Student: The target is an Actinomycetaceae ATP synthase F1 complex delta/epsilon subunit N-terminal domain-containing protein.

Target sequence: MLDVNVVSRTESIWSGTASLVAAPSIDGEIGILPGRQPLLAAMARGTVRVKNGDSLVKEVKVLRGLISVDSDMVTILIDELDKN

Starting nanobody: QVQLQESGGGLVQAGGSLRLSCAASGNISSINIMGWYRQAPGKEREFVAGIHRSLTVYADSVKGRFTISRDNAKNTVYLQMNSLKPEDTAVYYCAAYDRSIPKAYWGQGTQVTVSS

Computed backbone of the complex, before any changes:
């Protein structure tokens, strides 16, 4: 299982466990599963989706940010939320 | 708590170079991501560069000109800024993310001014 933290510049938005995180990167959407090699990437405008099996447990619309993966720990750093 | 102290800003002519430093102190054992942001007058704060272990990421506007690095022994992150342009003028902020307390820490900022 992934340990996921979604944080903004000032506070934690959400944290929990997940089987999959889908995130919008500058090169297209990426999916993160347990066992992924380390990653640090810039996010594009889009939607982060946090899933457990087939269930969507969190969805965040982002304008800019970073995603980091290391040892099944996923950190979503939101520079700016997409308010639309 | 984590404290971040930026240094190295100043006035430089276009085409010149500056090196920014950001020293982290306090309870830093859980810091995993560090980086640089900047804010020009009348604009929103924007991402510049980030580092986690040996992995780096850059904003498109600075790729090939700026280099982020980290000295773990000194708990310091650096931003080497080469080929500076007037549009790089901004207050540069150091940021750090604490894995165990999921929030970002920010420094007070250092002014970089690039004259044409």
């Amino acid at each position: 299982m992934l340990d996921v933290n979604v944080v903004s510049r000032t506070e934690s938005i959400w944290s929990g466990t997940a089987s999959l995180v889908a995130a919008p990167s500058i090169d297209g959407e990426i999916g993160i599963l347990p066992g992924r090699q380390p990653l640090l990437a810039a996010m594009a405008r889009g939607t982060v989706r946090v899933k457990n099996g087939d269930s969507l447990v969190k969805e965040v619309k982002v304008l800019r940010g970073l995603i980091s993966v290391d040892s099944d720990m996923v950190t979503i750093l939101i520079d700016e939320l997409d308010k639309n | 708590q984590v404290q971040l102290q930026e240094s190295g800003g100043g006035l430089v002519q276009a085409g010149g170079s500056l090196r920014l430093s950001c020293a982290a102190s306090g309870n830093i054992s859980s810091i995993n991501i560090m980086g640089w942001y900047r804010q020009a007058p009348g604009k929103e704060r924007e991402f510049v560069a980030g580092i986690h272990r040996s992995l780096t990421v850059y904003a498109d506007s600075v790729k090939g000109r700026f280099t982020i690095s980290r000295d773990n022994a000194k708990n310091t992150v650096y931003l080497q800024m080469n080929s500076l342009k007037p549009e790089d003028t901004a207050v540069y902020y150091c940021a750090a993310y604490d894995r165990s307390i999921p929030k970002a820490y920010w420094g007070q900022g250092t002014q970089v001014t690039v004259s044409s």

Tutor: All structures and outcomes here are a model's predictions, plausible but never measured.

Student: Numbering sequentially along each chain, does G50H/I51E/R99S improve the nanobody's binding, or is it a liability?

Tutor: It's a predicted liability. Originally, the binder's Gly50 and Ile51 in CDR2 graze target Leu40, and Arg99 in CDR3 rests on target Met73. The mutant has no reliable pose, so contacts can't identify the culprit.

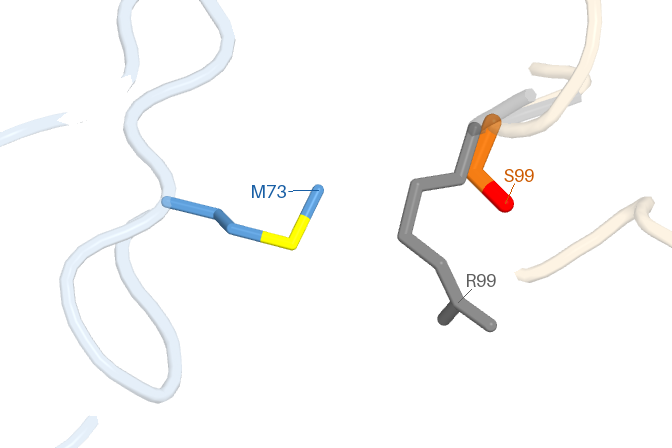
R99S near target Met73, with the old side chain gray, the new one orange and target residues blue. In every panel, a dashed line is a polar contact in that particular model; the text goes by what most predictions agree on, which may be fewer bonds.

Student: Before I order L55E/R99H/P102A, does it hurt binding?

Tutor: No, it's predicted to be neutral. In CDR2, Leu55 covers target Pro38, Leu39 and Leu40, while Glu55 reaches only Pro38. His99 and Ala102 also make lighter contact, but binder His52 gains a hydrogen bond to target Ser68, perhaps compensating.

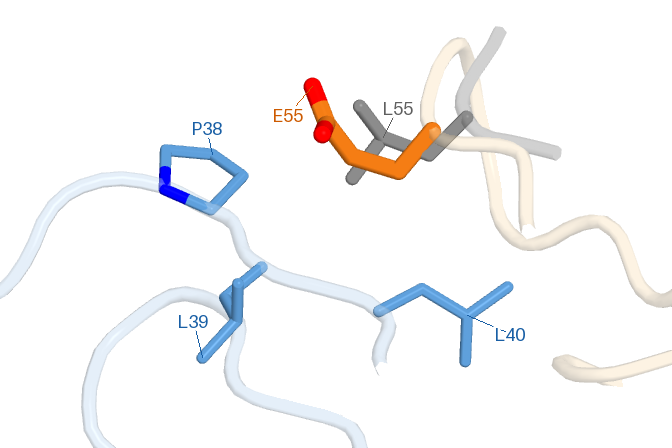
L55E beside target Pro38, Leu39 and Leu40.

Student: Does R53H/P102V bind more tightly or more loosely?

Tutor: Neither, by prediction. The binder loses Arg53's salt bridge to target Asp70, and Val102 lies against target Val7 and Ser12, where proline met Asn5 and Ser12. The bond to Ser68 appears again and may offset the loss.

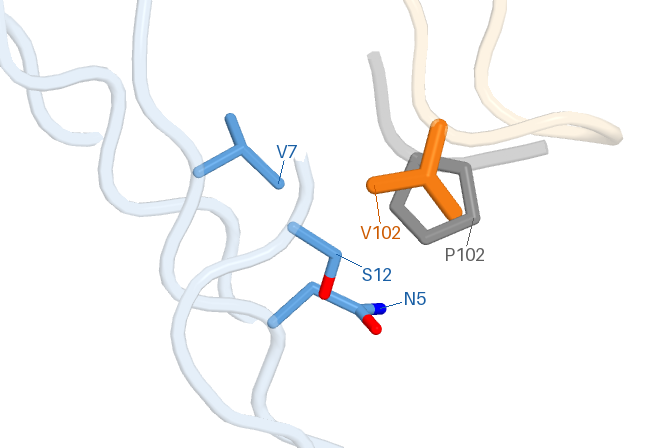
P102V with target Asn5, Val7 and Ser12.

Student: Is N32D/P102A enhancing, neutral or detrimental?

Tutor: Neutral, in the model. Asn32 in CDR1 only brushes target Thr75, and aspartate makes no lasting contact. Ala102 gives up proline's packing, which apparently contributes little.

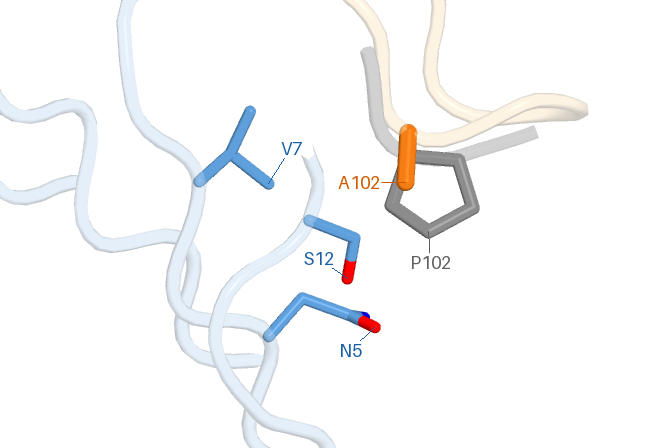
P102A near target Asn5, Val7 and Ser12.

Student: Does L55Y/P102G make the binder stick better?

Tutor: No, predicted binding stays roughly level. Tyr55 keeps only target Pro38 of leucine's partners, and Gly102 merely skims the target. The starting nanobody remains the working design.

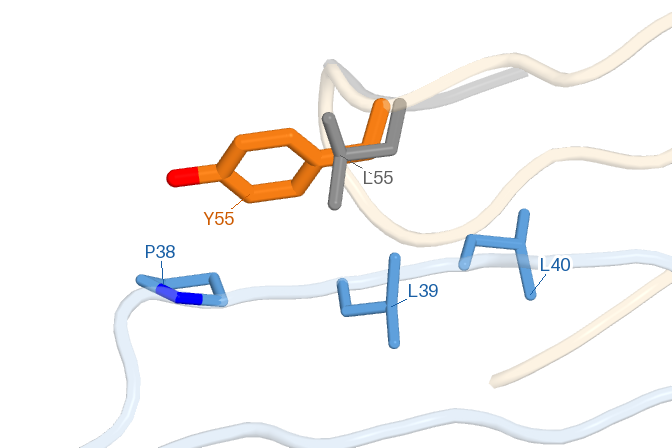
L55Y beside target Pro38, Leu39 and Leu40.

Student: Is R99Q/P102R an improvement or a liability?

Tutor: A predicted improvement, and the new working design. Gln99 loosens contact with target Met73, but Arg102 hydrogen-bonds to target Asn5 and Ser15, which proline's side chain cannot do. Binder His52 also bonds to target Ser68. Arginine's reach plausibly suits those polar strand residues, though the swaps come together.

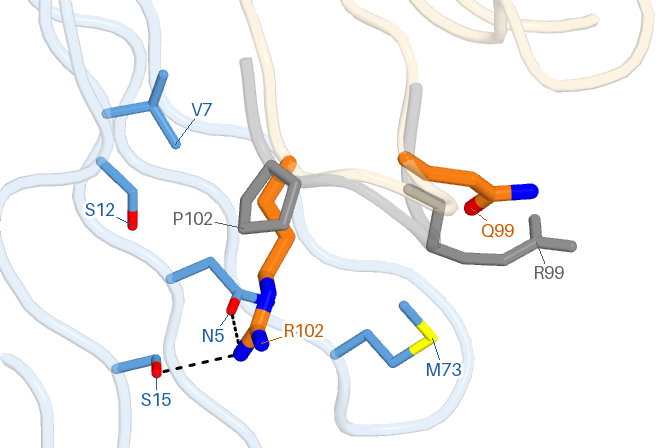
R99Q/P102R with target Asn5, Ser15 and Met73.

Student: Would G50L/Y97H hurt binding?

Tutor: Yes, predicted binding suffers badly, and no dependable pose emerges. Tyr97 in CDR3 had covered target Val7, Thr75 and Leu77, a largely nonpolar patch that may suit histidine poorly. Leucine could also crowd the space around binder position 50.

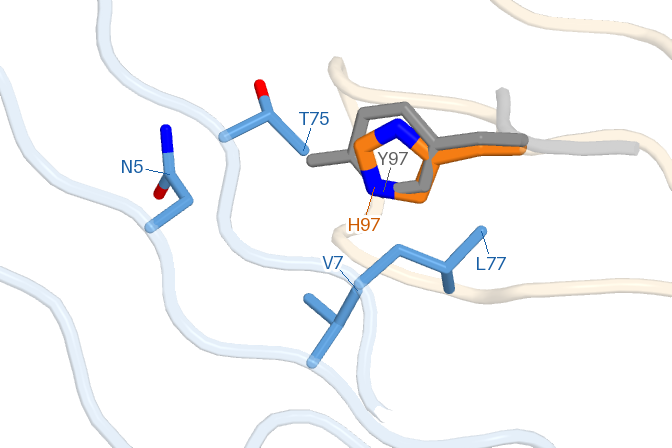
Y97H with target Val7, Thr75 and Leu77.

Student: Is H52N/L55E/V57A tighter or looser than the working design?

Tutor: Tighter, the model says, so all these swaps carry forward. Asn52 gives up histidine's packing on target Asp70, keeps the Ser68 bond and adds one to the backbone of target Leu39. Its compact amide may fit better there. Glu55 and Ala57 retain their predecessors' packing partners.

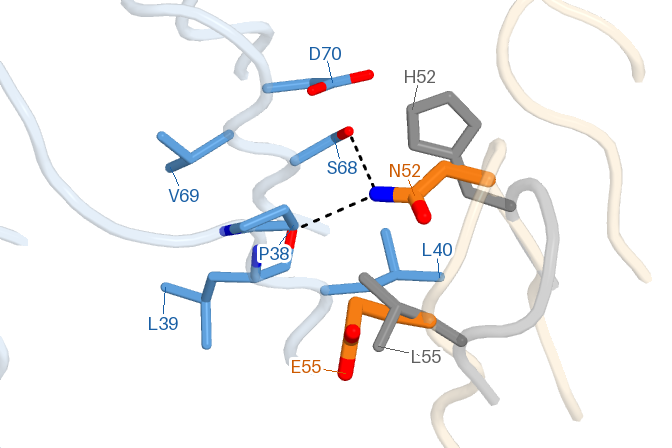
H52N/L55E with target Pro38, Leu39, Leu40, Ser68 and Asp70.

Student: How would you classify S54G/R102P?

Tutor: Detrimental, by prediction. Gly54 loses serine's faint touch on target Pro38, and Pro102 keeps target Asn5 but no longer reaches Ser15. That fits a preference for a long side chain at 102, although glycine might also loosen CDR2.

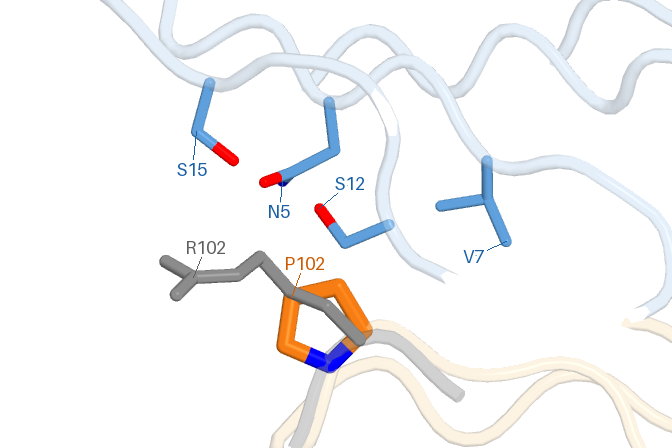
R102P near target Asn5 and Ser15.

Student: Does G50M/E55Y stick better?

Tutor: No, it's predicted to bind far worse. Met50 reaches target Leu66, but Tyr55 loses target Leu39 and Leu40, and framework Phe47 comes off target Ala42. Tyr55 was tolerated in an earlier mutant, so I suspect bulk at 50, without proof.

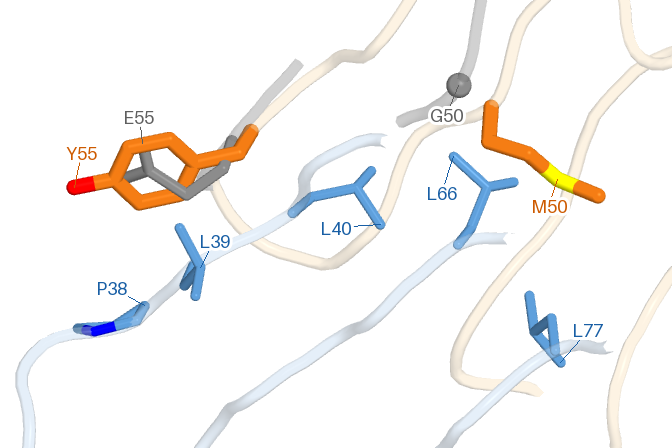
G50M/E55Y with target Pro38, Leu39, Leu40 and Leu66.

Student: Does I101G/A104M help, or is it a liability?

Tutor: It brings a large predicted gain and becomes the working design. In CDR3, Ala104 only skimmed target Val7, Ser8 and Arg9, whereas Met104 packs against Arg9 and Leu77, probably filling space alanine left empty. Neither residue at 101 holds a target contact, but glycine could help by letting the loop relax.

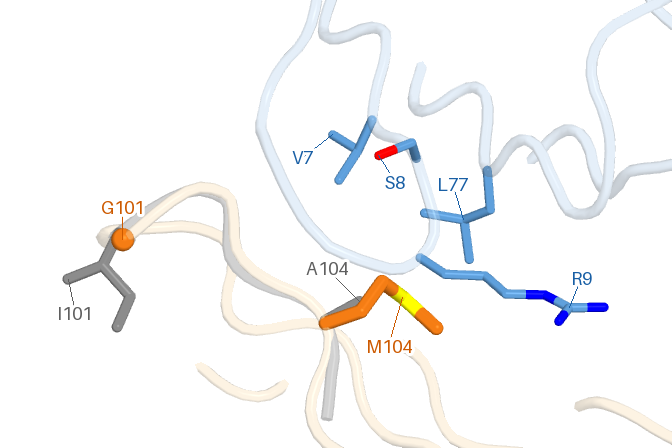
I101G/A104M with target Val7, Ser8, Arg9 and Leu77.

Student: Before ordering E55Y/R102Y, should I expect it to hurt?

Tutor: Yes, predicted binding drops sharply. Tyr55 again holds only target Pro38. Tyr102 rests on target Asn5 but loses arginine's hydrogen bond there and its contact with Ser15. Rigid rings may follow these surfaces less well than flexible chains.

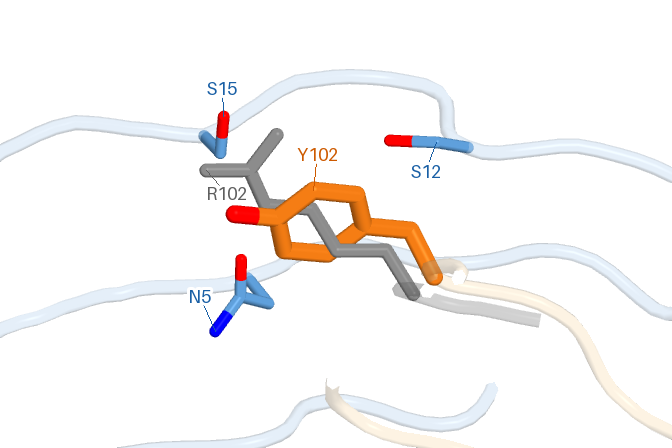
R102Y near target Asn5 and Ser15.

Student: Does E55L/Q99Y/R102K bind more tightly or more loosely?

Tutor: About equally, in the model, so the working design stands. Leu55 covers the same target stretch as glutamate, and Tyr99 stays on target Met73. Lys102 loses the hydrogen bond but still spans target Asn5 and Ser15, suggesting that length and perhaps charge matter more.

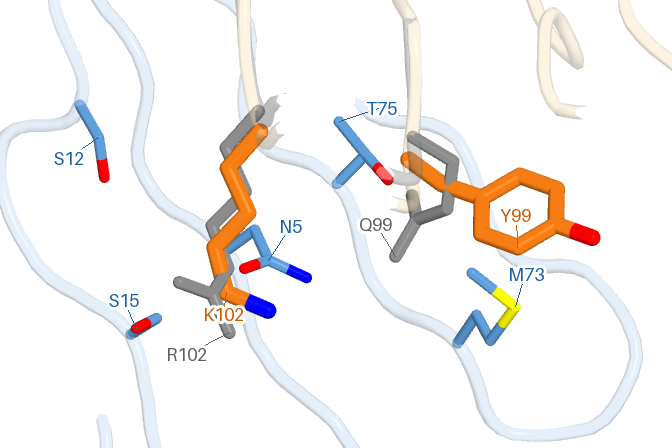
Q99Y/R102K with target Asn5, Ser15 and Met73.

Student: Is R53H/S54T/R102S enhancing, neutral or detrimental?

Tutor: Predicted to be detrimental. His53 trades the salt bridge to target Asp70 for a hydrogen bond, and Thr54, like serine, just grazes target Pro38. Short Ser102 scarcely reaches target Asn5 and loses Ser15. Since R53H appeared in a neutral mutant, shortening 102 is the likelier cause.

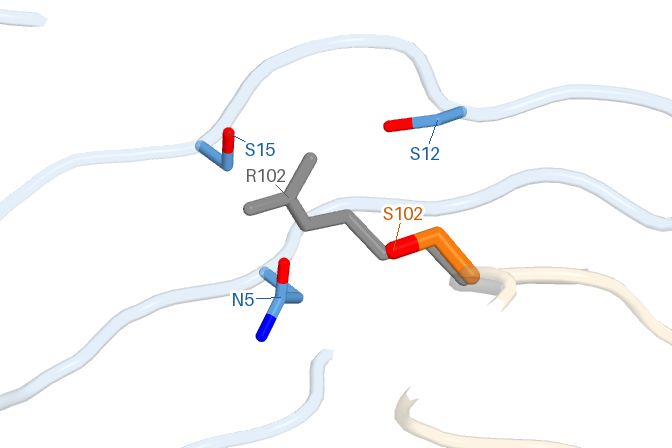
R102S near target Asn5, Ser12 and Ser15.

Student: Does R53H/Y97R stick better?

Tutor: No, predicted binding is much worse. The salt bridge to target Asp70 goes. Arg97 keeps target Val7 and Leu77 and bonds to Ser8's backbone, but loses Thr75, while binder Ile33 slips off Leu77. A charge on this nonpolar patch is probably costly.

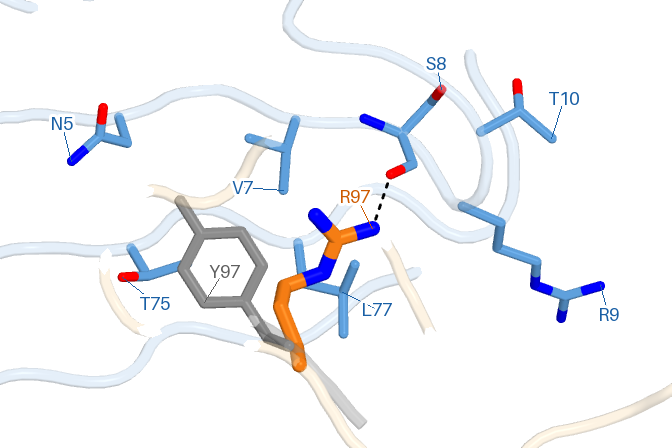
Y97R with target Val7, Ser8, Thr75 and Leu77.

Student: Is A57L/Y97F an improvement or a liability?

Tutor: An improvement, by prediction, and it becomes the working design. Leu57 extends alanine's contact with target Leu40 to Ala41 and Ala42, a good nonpolar match. Phe97 keeps target Val7 and Thr75, exchanging Leu77 for Asn5. Target Asp3 also gains a hydrogen bond from binder Gln99 and a salt bridge from Arg102. Neither swap can take sole credit.

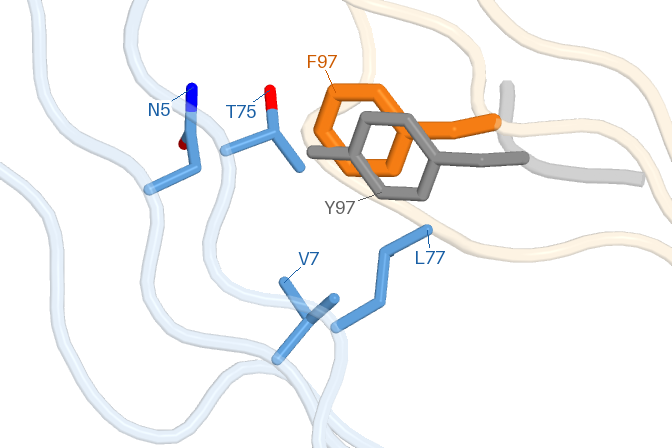
Y97F with target Asn5, Val7, Thr75 and Leu77.

Student: Would E55V/Q99I hurt binding?

Tutor: Yes, predicted binding suffers. Val55 keeps glutamate's packing partners and Ile99 stays on target Met73. But isoleucine can't hydrogen-bond to target Asp3, and binder Arg102's salt bridge there vanishes too, which may explain the decline.

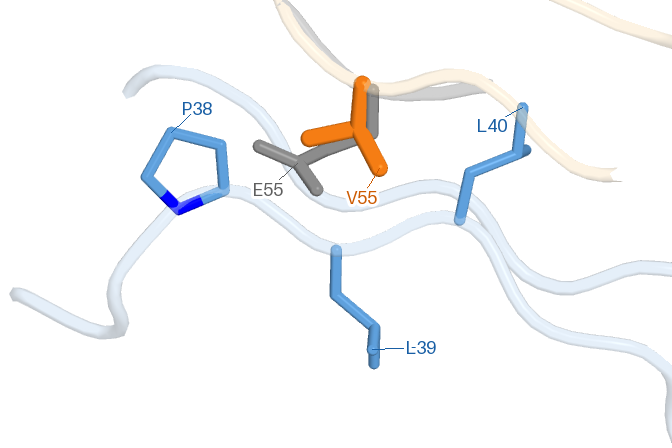
E55V beside target Pro38, Leu39 and Leu40.

Student: Which design is best overall?

Tutor: The one carrying H52N/L55E/V57L/Y97F/R99Q/I101G/P102R/A104M, predicted to bind far better than the start, with a confidently modelled interface.

Final sequence: QVQLQESGGGLVQAGGSLRLSCAASGNISSINIMGWYRQAPGKEREFVAGINRSETLYADSVKGRFTISRDNAKNTVYLQMNSLKPEDTAVYYCAAFDQSGRKMYWGQGTQVTVSS

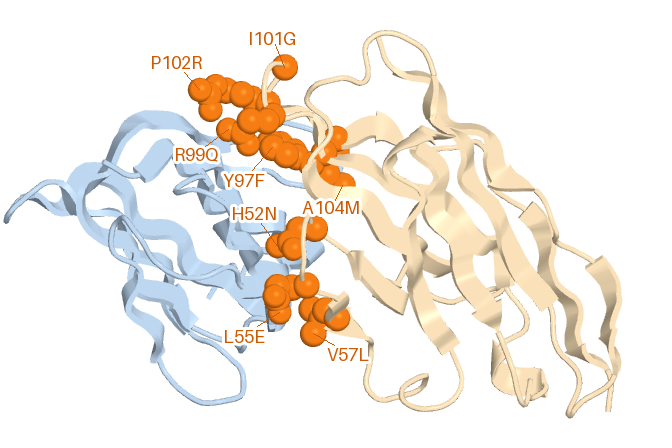
The final complex, with the target pale blue, the binder pale orange and side chains that differ from the start as orange spheres.

Student: What does this target want from a binder?

Tutor: The predictions favor nonpolar cover for its strands: Phe97 on target Val7 and Thr75, Met104 and Ile33 on target Leu77, Leu57 on target Leu40 through Ala42, and Phe47 on target Leu66.

Around that, they favor polar partners: Asn52 for target Ser68 and the Leu39 backbone, Arg53 for target Asp70, and Gln99 with a long, positive residue at 102 for target Asp3, Asn5 and Ser15. Framework Trp106 holds target Arg9, and binder position 55 accepts glutamate or leucine.

They disfavor enlarging binder Gly50, putting histidine or arginine at 97, and replacing Arg102 with a short or aromatic residue. Tyrosine at 55 never accompanies a gain. Every mutant combines swaps, so these preferences remain inferences.